Side-chain swaps in a minibinder against a Leucobacter soli protein

The target is a carboxymuconolactone decarboxylase-like domain-containing protein from Leucobacter soli, possibly just one domain of it: MNAGAERPGGAGRGADGRPVETGLGVDPRPAESGLSDAERYERGMTVRREVLSDAHVDRAIAGTSGFTADFQDYITRNAWGDIWSRPGLSRRERSVAVLTAMLALGHHGEFKMHVAAARRNGLTVDEIKEVILQAGLYCGVPVANEGFRLASEVLEGLGEL

The starting binder has 63 residues: PLPEDLEGLSREELKEVFADYYIAVNYYAEDDEEGNLNFSDYDLDDEEDRQEFIRRFRRLASR

Computed backbone of the complex, before any changes:
């Protein structure tokens, strides 16, 4: 990338982080939505509150520092304002995917957070069980053991077991 | 924001309000000397337990 075979447009990326393809006299367009960065941020914040709760988002904002602010903006626009906002999967289906990924990759704090969020997104306790069983089939019994331990902690804490 | 009258809520209403705060109060639970706030740790039919749950809930929700 840094040698004489450099990729074109590496520093001039569009709103979605890709090099924009421009012709003479044609303005670049965002690849996926047509929203401005500000509009994507506002949609992202709305979705984030719906998925994770107002209380969590308020605390996350209060805990944001100058060191972390740019990354929080990036997550708000790109995770919540883009991927979680796409119509191709429902929020329920996205919860299934994120539960599986966080458990499989060993992101246990994020897995626990998304167990609670999955209840908000309409997954039942039995459906969370099915996700952990499915993940265990492809990721191994130790992954499923951790999944049941962690999910039990959250669901018991919510008064739902 | 947290309802002002938690004491007047039914058990199910309190559970639903708490569910909206679960992540906020427990995501960094290792910082709290009393640990996670869990609905299952309290007998909400016992008045002392109910009052203690509500006391902790208000404190942790306000951090």
């Amino acid at each position: 990338m840094n040698a004489g075979a450099e990729r074109p447009g590496g520093a001039g990326r569009g709103a979605d982080g890709r090099p924009v393809e421009t012709g003479l006299g044609v303005d670049p367009r965002p690849a996926e939505s047509g929203l401005s960065d500000a509009e994507r941020y506002e949609r992202g914040m709305t979705v984030r509150r719906e998925v994770l709760s107002d209380a969590h988002v308020d605390r996350a904002i209060a805990g944001t520092s100058g060191f972390t602010a740019d990354f929080q903006d990036y997550i708000t626009r790109n995770a919540w304002g883009d991927i979680w906002s796409r119509p191709g999967l429902s929020r329920r289906e996205r919860s299934v995917a994120v539960l599986t990924a966080m458990l499989a990759l060993g992101h246990h704090g994020e897995f626990k957070m998304h167990v609670a969020a999955a209840r908000r997104n309409g997954l039942t306790v039995d459906e969370i069980k099915e996700v952990i069983l499915q993940a265990g089939l492809y990721c191994g019994v130790p992954v499923a053991n951790e999944g049941f331990r962690l999910a039990s902690e959250v669901l018991e804490g919510l008064g739902e077991l | 924001p947290l309802p002002e009258d938690l004491e007047g809520l039914s058990r199910e209403e309190l559970k639903e309000v708490f569910a909206d705060y679960y992540i906020a109060v427990n995501y960094y639970a290792e910082d709290d000397e009393e640990g996670n706030l869990n609905f299952s740790d309290y007998d909400l039919d016992d008045e002392e337990d109910r009052q203690e749950f509500i006391r902790r809930f208000r404190r942790l929700a306000s951090r």

The site spans three stretches of the target: L52 to A60, G109 to R120, and E153 to E160. The binder's first helix lies against it, placing I23 on target L52, H56, M113 and A116, with Y22 alongside and D20 paired with target R120. The binder's N38–S40 loop runs along target E156 to G159, and its C-terminal end reaches target R59.

Binding was never measured, and every structure and effect here is a computed prediction. Each round modifies the incumbent, the best design so far.

1. Y22L has a strongly negative predicted effect. The binder's tyrosine, on the first helix, rests against target A116, V154, G157 and L158, whereas the leucine variant has no reliable placement. Leucine is hydrophobic too, but probably lacks the reach and flat face to cover this patch.

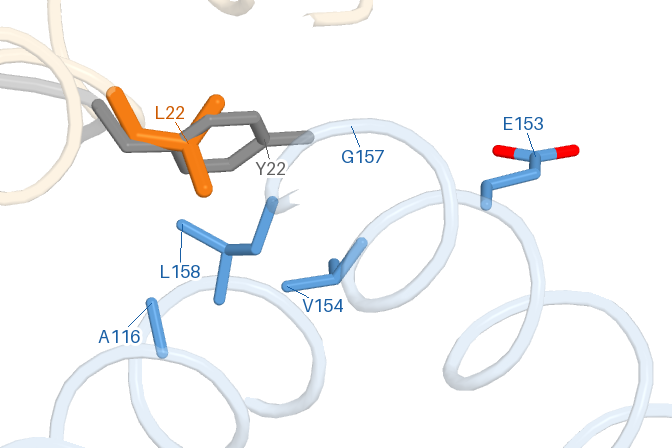
Y22L beside target A116, V154, G157 and L158, with the old side chain gray, the new one orange and target residues blue. Throughout, dashed lines are the polar contacts of just the one model drawn; a bond that most other predictions lack is treated as absent in the text.

2. With F18L and I23M, the modelled interface deteriorates sharply and the pose becomes uncertain. On the first helix, F18 only grazes target G157, while I23 sits centrally. Flexible methionine may fit that hollow poorly, or losing the ring may unsettle the binder's fold; the pair cannot tell us which.

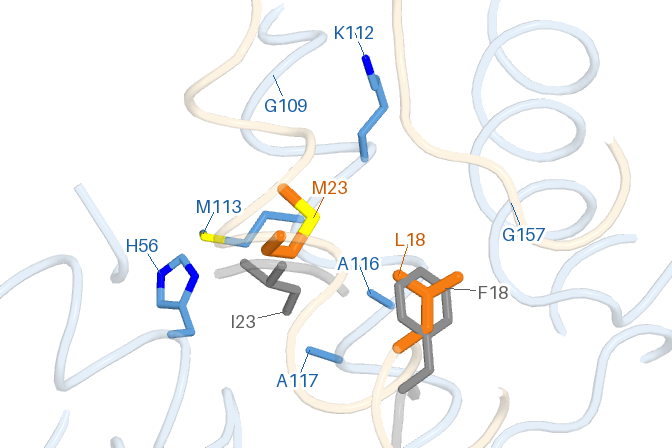
I23M and F18L with target H56, M113, A116 and G157.

3. A19K with Y22Q is also strongly negative, leaving no dependable pose. Binder A19 just brushes target L158. Lysine adds bulk and charge there, while glutamine offers a polar amide to the tyrosine's nonpolar patch. Either could be costly.

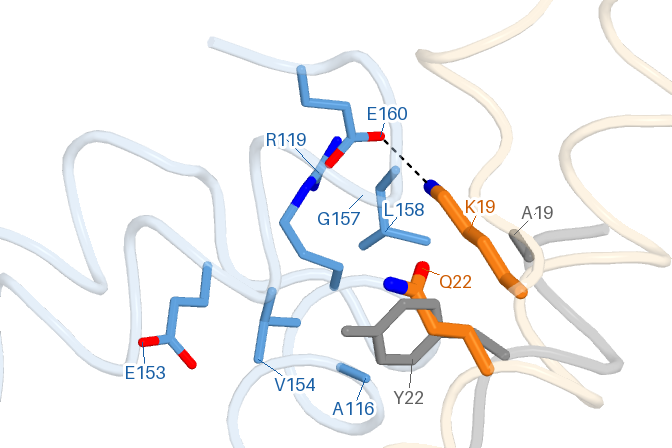
Y22Q and A19K near target A116, V154, G157 and L158.

4. D20E leaves the modelled interface essentially unchanged. The longer acid keeps both the salt bridge to target R120 and the backbone hydrogen bond to target S53, so either length seems to serve. Binder Y27 also meets target H56, without evident benefit, and D20 stays.

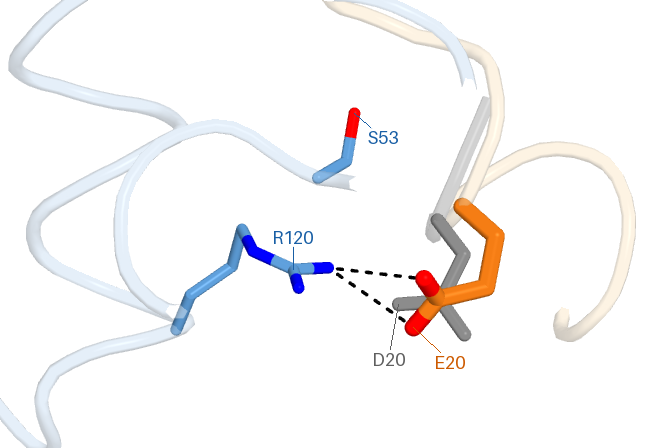
D20E with target S53 and R120.

5. For Y21V, the predicted effect is negative. The binder's tyrosine leans on target A55, and with valine the complex is no longer placed confidently. A short, β-branched side chain may fall short of the alanine, and is also less comfortable in a helix.

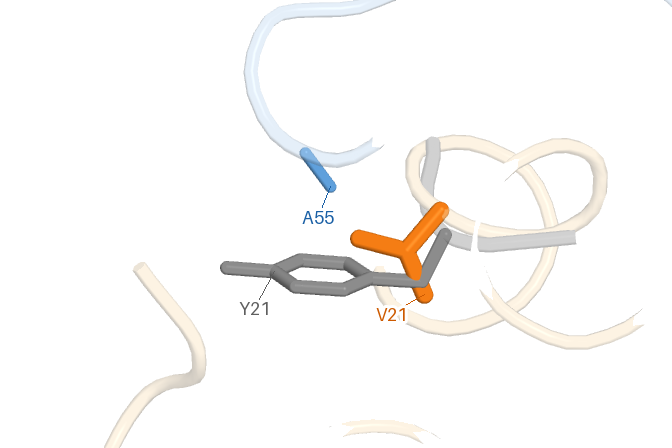
Y21V beside target A55.

6. K15E and D20N together make the modelled interface deteriorate, with no trustworthy pose. Binder K15 lies against target G159 and hydrogen-bonds to its backbone. Glutamate cannot donate that bond, and neutral asparagine cannot form D20's salt bridge to target R120, so both swaps are suspects.

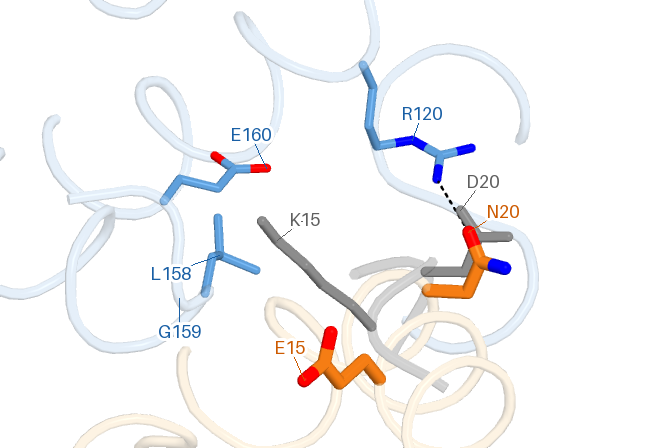
D20N and K15E with target R120, G159 and E160.

7. Y21M with Y22M gives a large negative effect and an unresolved pose. The binder loses the rings that cover target A55 and the patch around target V154. As in rounds 1 and 5, aliphatic chains seem poor substitutes.

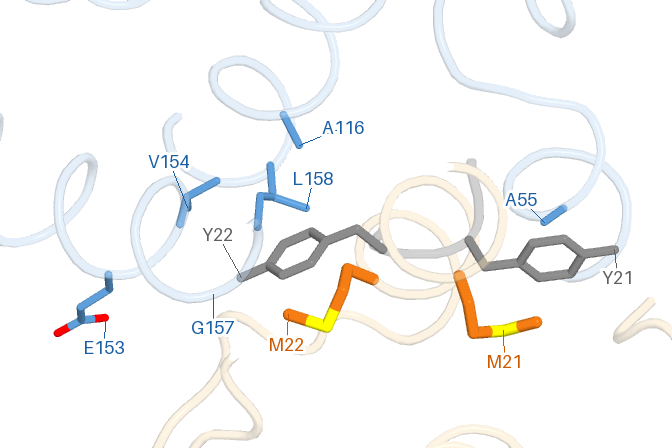
Y22M and Y21M with target A55, A116, V154 and L158.

8. Y22L returns with S62Y, and the predicted effect is negative. Binder S62, on the second helix, has only a glancing contact with target R59. The setback is smaller than with Y22L alone, but the pose is again unreliable, so no contact explains the difference.

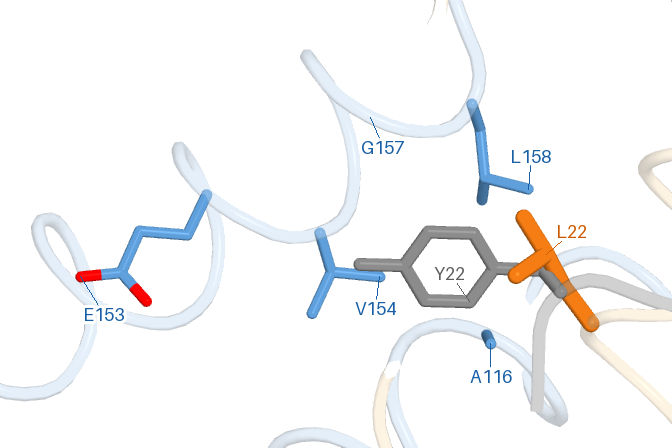
Y22L, laid onto the earlier design's pose, with target A116, V154, G157 and L158.

9. With I23L, the modelled interface improves. Leucine keeps target H56, M113 and A116 but lets go of L52. Binder Y27 gains target H56 while losing its hydrogen bond to target E110, and binder Y28 reaches target A60. Moving the branch point outward may let the helix seat better. This variant becomes the incumbent.

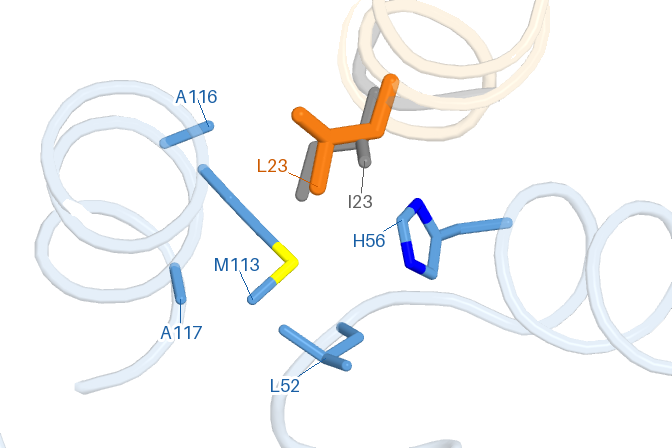
I23L among target L52, H56, M113 and A116.

10. The predicted effect of N38T with L60W is strongly negative. In the binder's loop, threonine keeps the contact with target G157 and adds E156, but binder S40 loses its packing and backbone hydrogen bond with that glutamate. On the second helix, tryptophan gives up L60's backbone bond to target R59. Either disruption could be responsible.

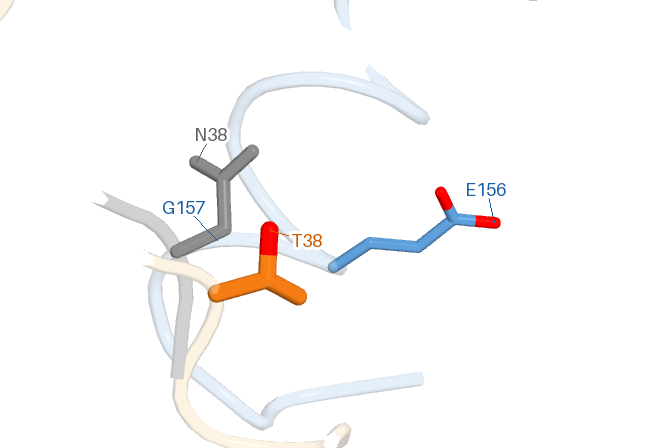
N38T beside target E156 and G157.

11. G35K and N36R have a positive predicted effect, and both are carried forward. Neither loop position touches the target consistently, before or after, so contacts do not explain the gain. Added positive charge might suit the acidic stretch around target E153, or steady the binder's own acidic loop.

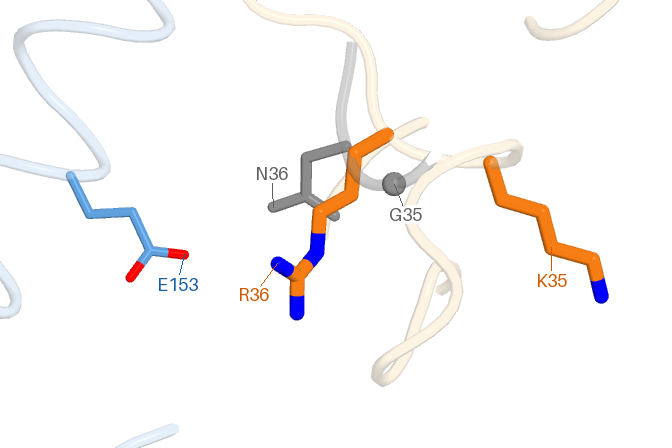
N36R and G35K with target E153.

12. S62A is neutral in the prediction. In the incumbent, this second-helix serine has no lasting contact with the target, and neither does alanine. The hydroxyl seems dispensable, but S62 remains.

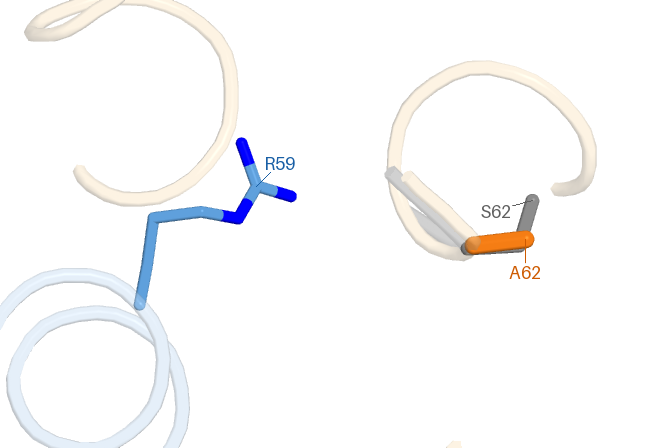
S62A with target R59.

13. E16D likewise makes no appreciable difference. Neither acid engages the target from this first-helix position, and the charge is conserved. The incumbent keeps E16.

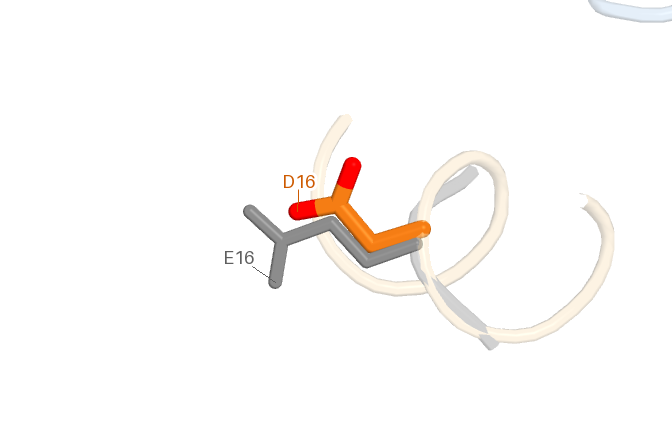
E16D, with no target residue close enough to draw.

14. Under Y21W, the modelled interface deteriorates. Tryptophan merely skims target A55 and R59, where tyrosine sits properly on A55. New contacts appear, including a salt bridge from binder K15 to target E160. However, K15 stops packing on target G159, and binder A24 and S40 lose backbone bonds to target R59 and E156, respectively. The larger ring may shift the whole binder.

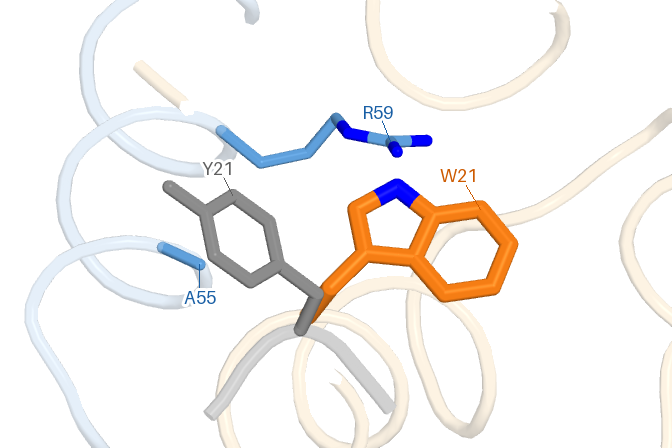
Y21W with target A55 and R59.

15. V25I with F39W is positive in the prediction, and both join the incumbent. Binder position 25, on the first helix, grazes target R59 either way. In the loop, tryptophan preserves the backbone bond to target G157 and the contact with G159, and extends onto L158. That wider coverage is a plausible cause, though neither swap is tested alone.

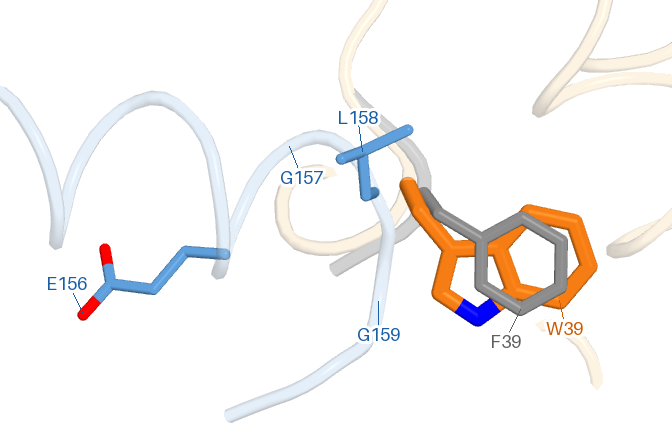
F39W along target E156, G157, L158 and G159.

16. Y22N and L23F make the modelled interface deteriorate badly, with no credible pose. Asparagine is small and polar for the patch of target V154, G157 and L158. Phenylalanine may crowd the hollow where the incumbent's leucine touches target H56, M113, A116 and, once again, L52. Their contributions cannot be separated.

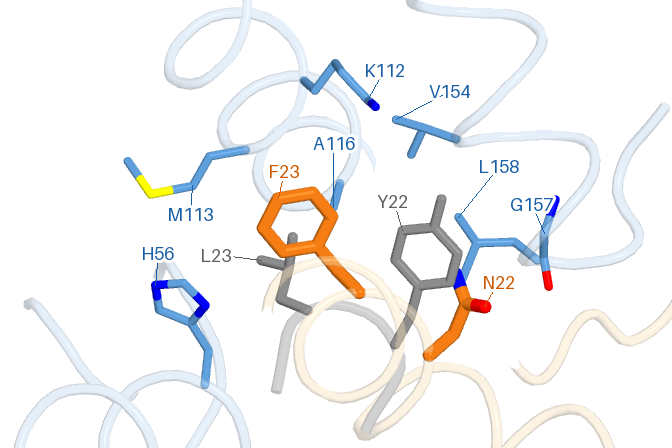
L23F and Y22N with target H56, M113, A116, V154 and L158.

17. A19S leaves the prediction about level. Serine, like alanine, only brushes target L158, suggesting room for a small polar group at this edge of the first helix. A19 is retained.

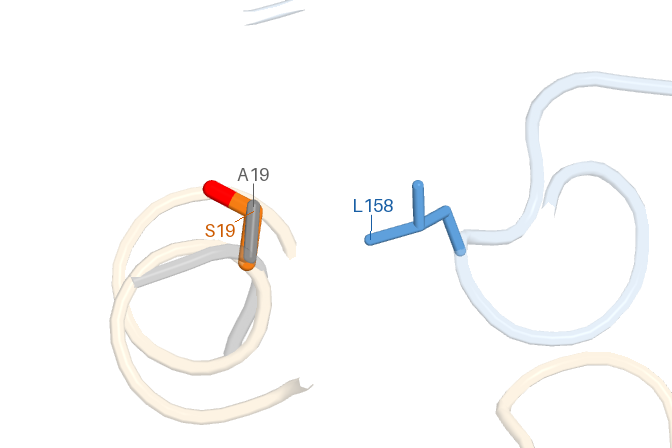
A19S beside target L158.

18. F18E with W39N has a strongly negative predicted effect, and the pose loses definition. Asparagine could still make the backbone bond to target G157, but cannot match tryptophan's coverage of target L158 and G159. Binder F18 hardly reaches the target, so any harm from glutamate may come through the binder's own packing.

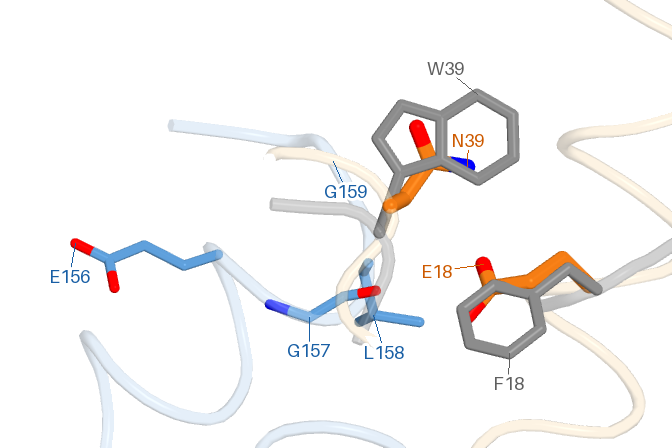
W39N and F18E along target E156, G157, L158 and G159.

The best design overall comes from round 15 and carries I23L, V25I, G35K, N36R and F39W. Its modelled interface is confidently placed and greatly improved over the start: PLPEDLEGLSREELKEVFADYYLAINYYAEDDEEKRLNWSDYDLDDEEDRQEFIRRFRRLASR

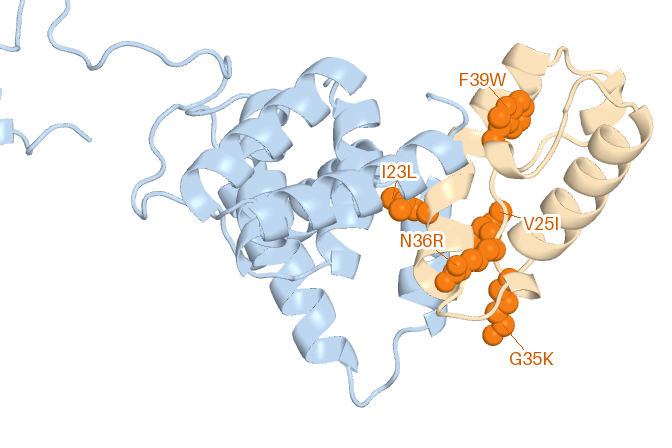
The final complex, with the target pale blue, the binder pale orange and side chains that differ from the start as orange spheres.

The predictions favor a helix with a hydrophobic center. Binder position 23 prefers leucine to isoleucine against target L52, H56, M113 and A116. Tyrosine does best at 22, over target V154, G157 and L158, and at 21, on target A55. Binder Y27 and Y28, never swapped, extend this face over target H56, with Y27 hydrogen-bonding to target E110 in the final model and Y28 to the backbone of target A60.

Around that center, the predictions favor an acid at binder position 20 for target R120, and keeping K15 for the backbone of target G159. The binder's loop does best with a large aromatic at 39 and intact backbone bonds to target E156 and G157. Basic residues at 35 and 36 help as a pair, for uncertain reasons.

The swaps to avoid in these models are aliphatic or polar replacements for binder Y22, and valine or tryptophan at 21. Replacing F18, or putting methionine or phenylalanine at 23, also looks risky, though these occur only in pairs. Conservative swaps at binder positions 16, 19 and 62 make little predicted difference.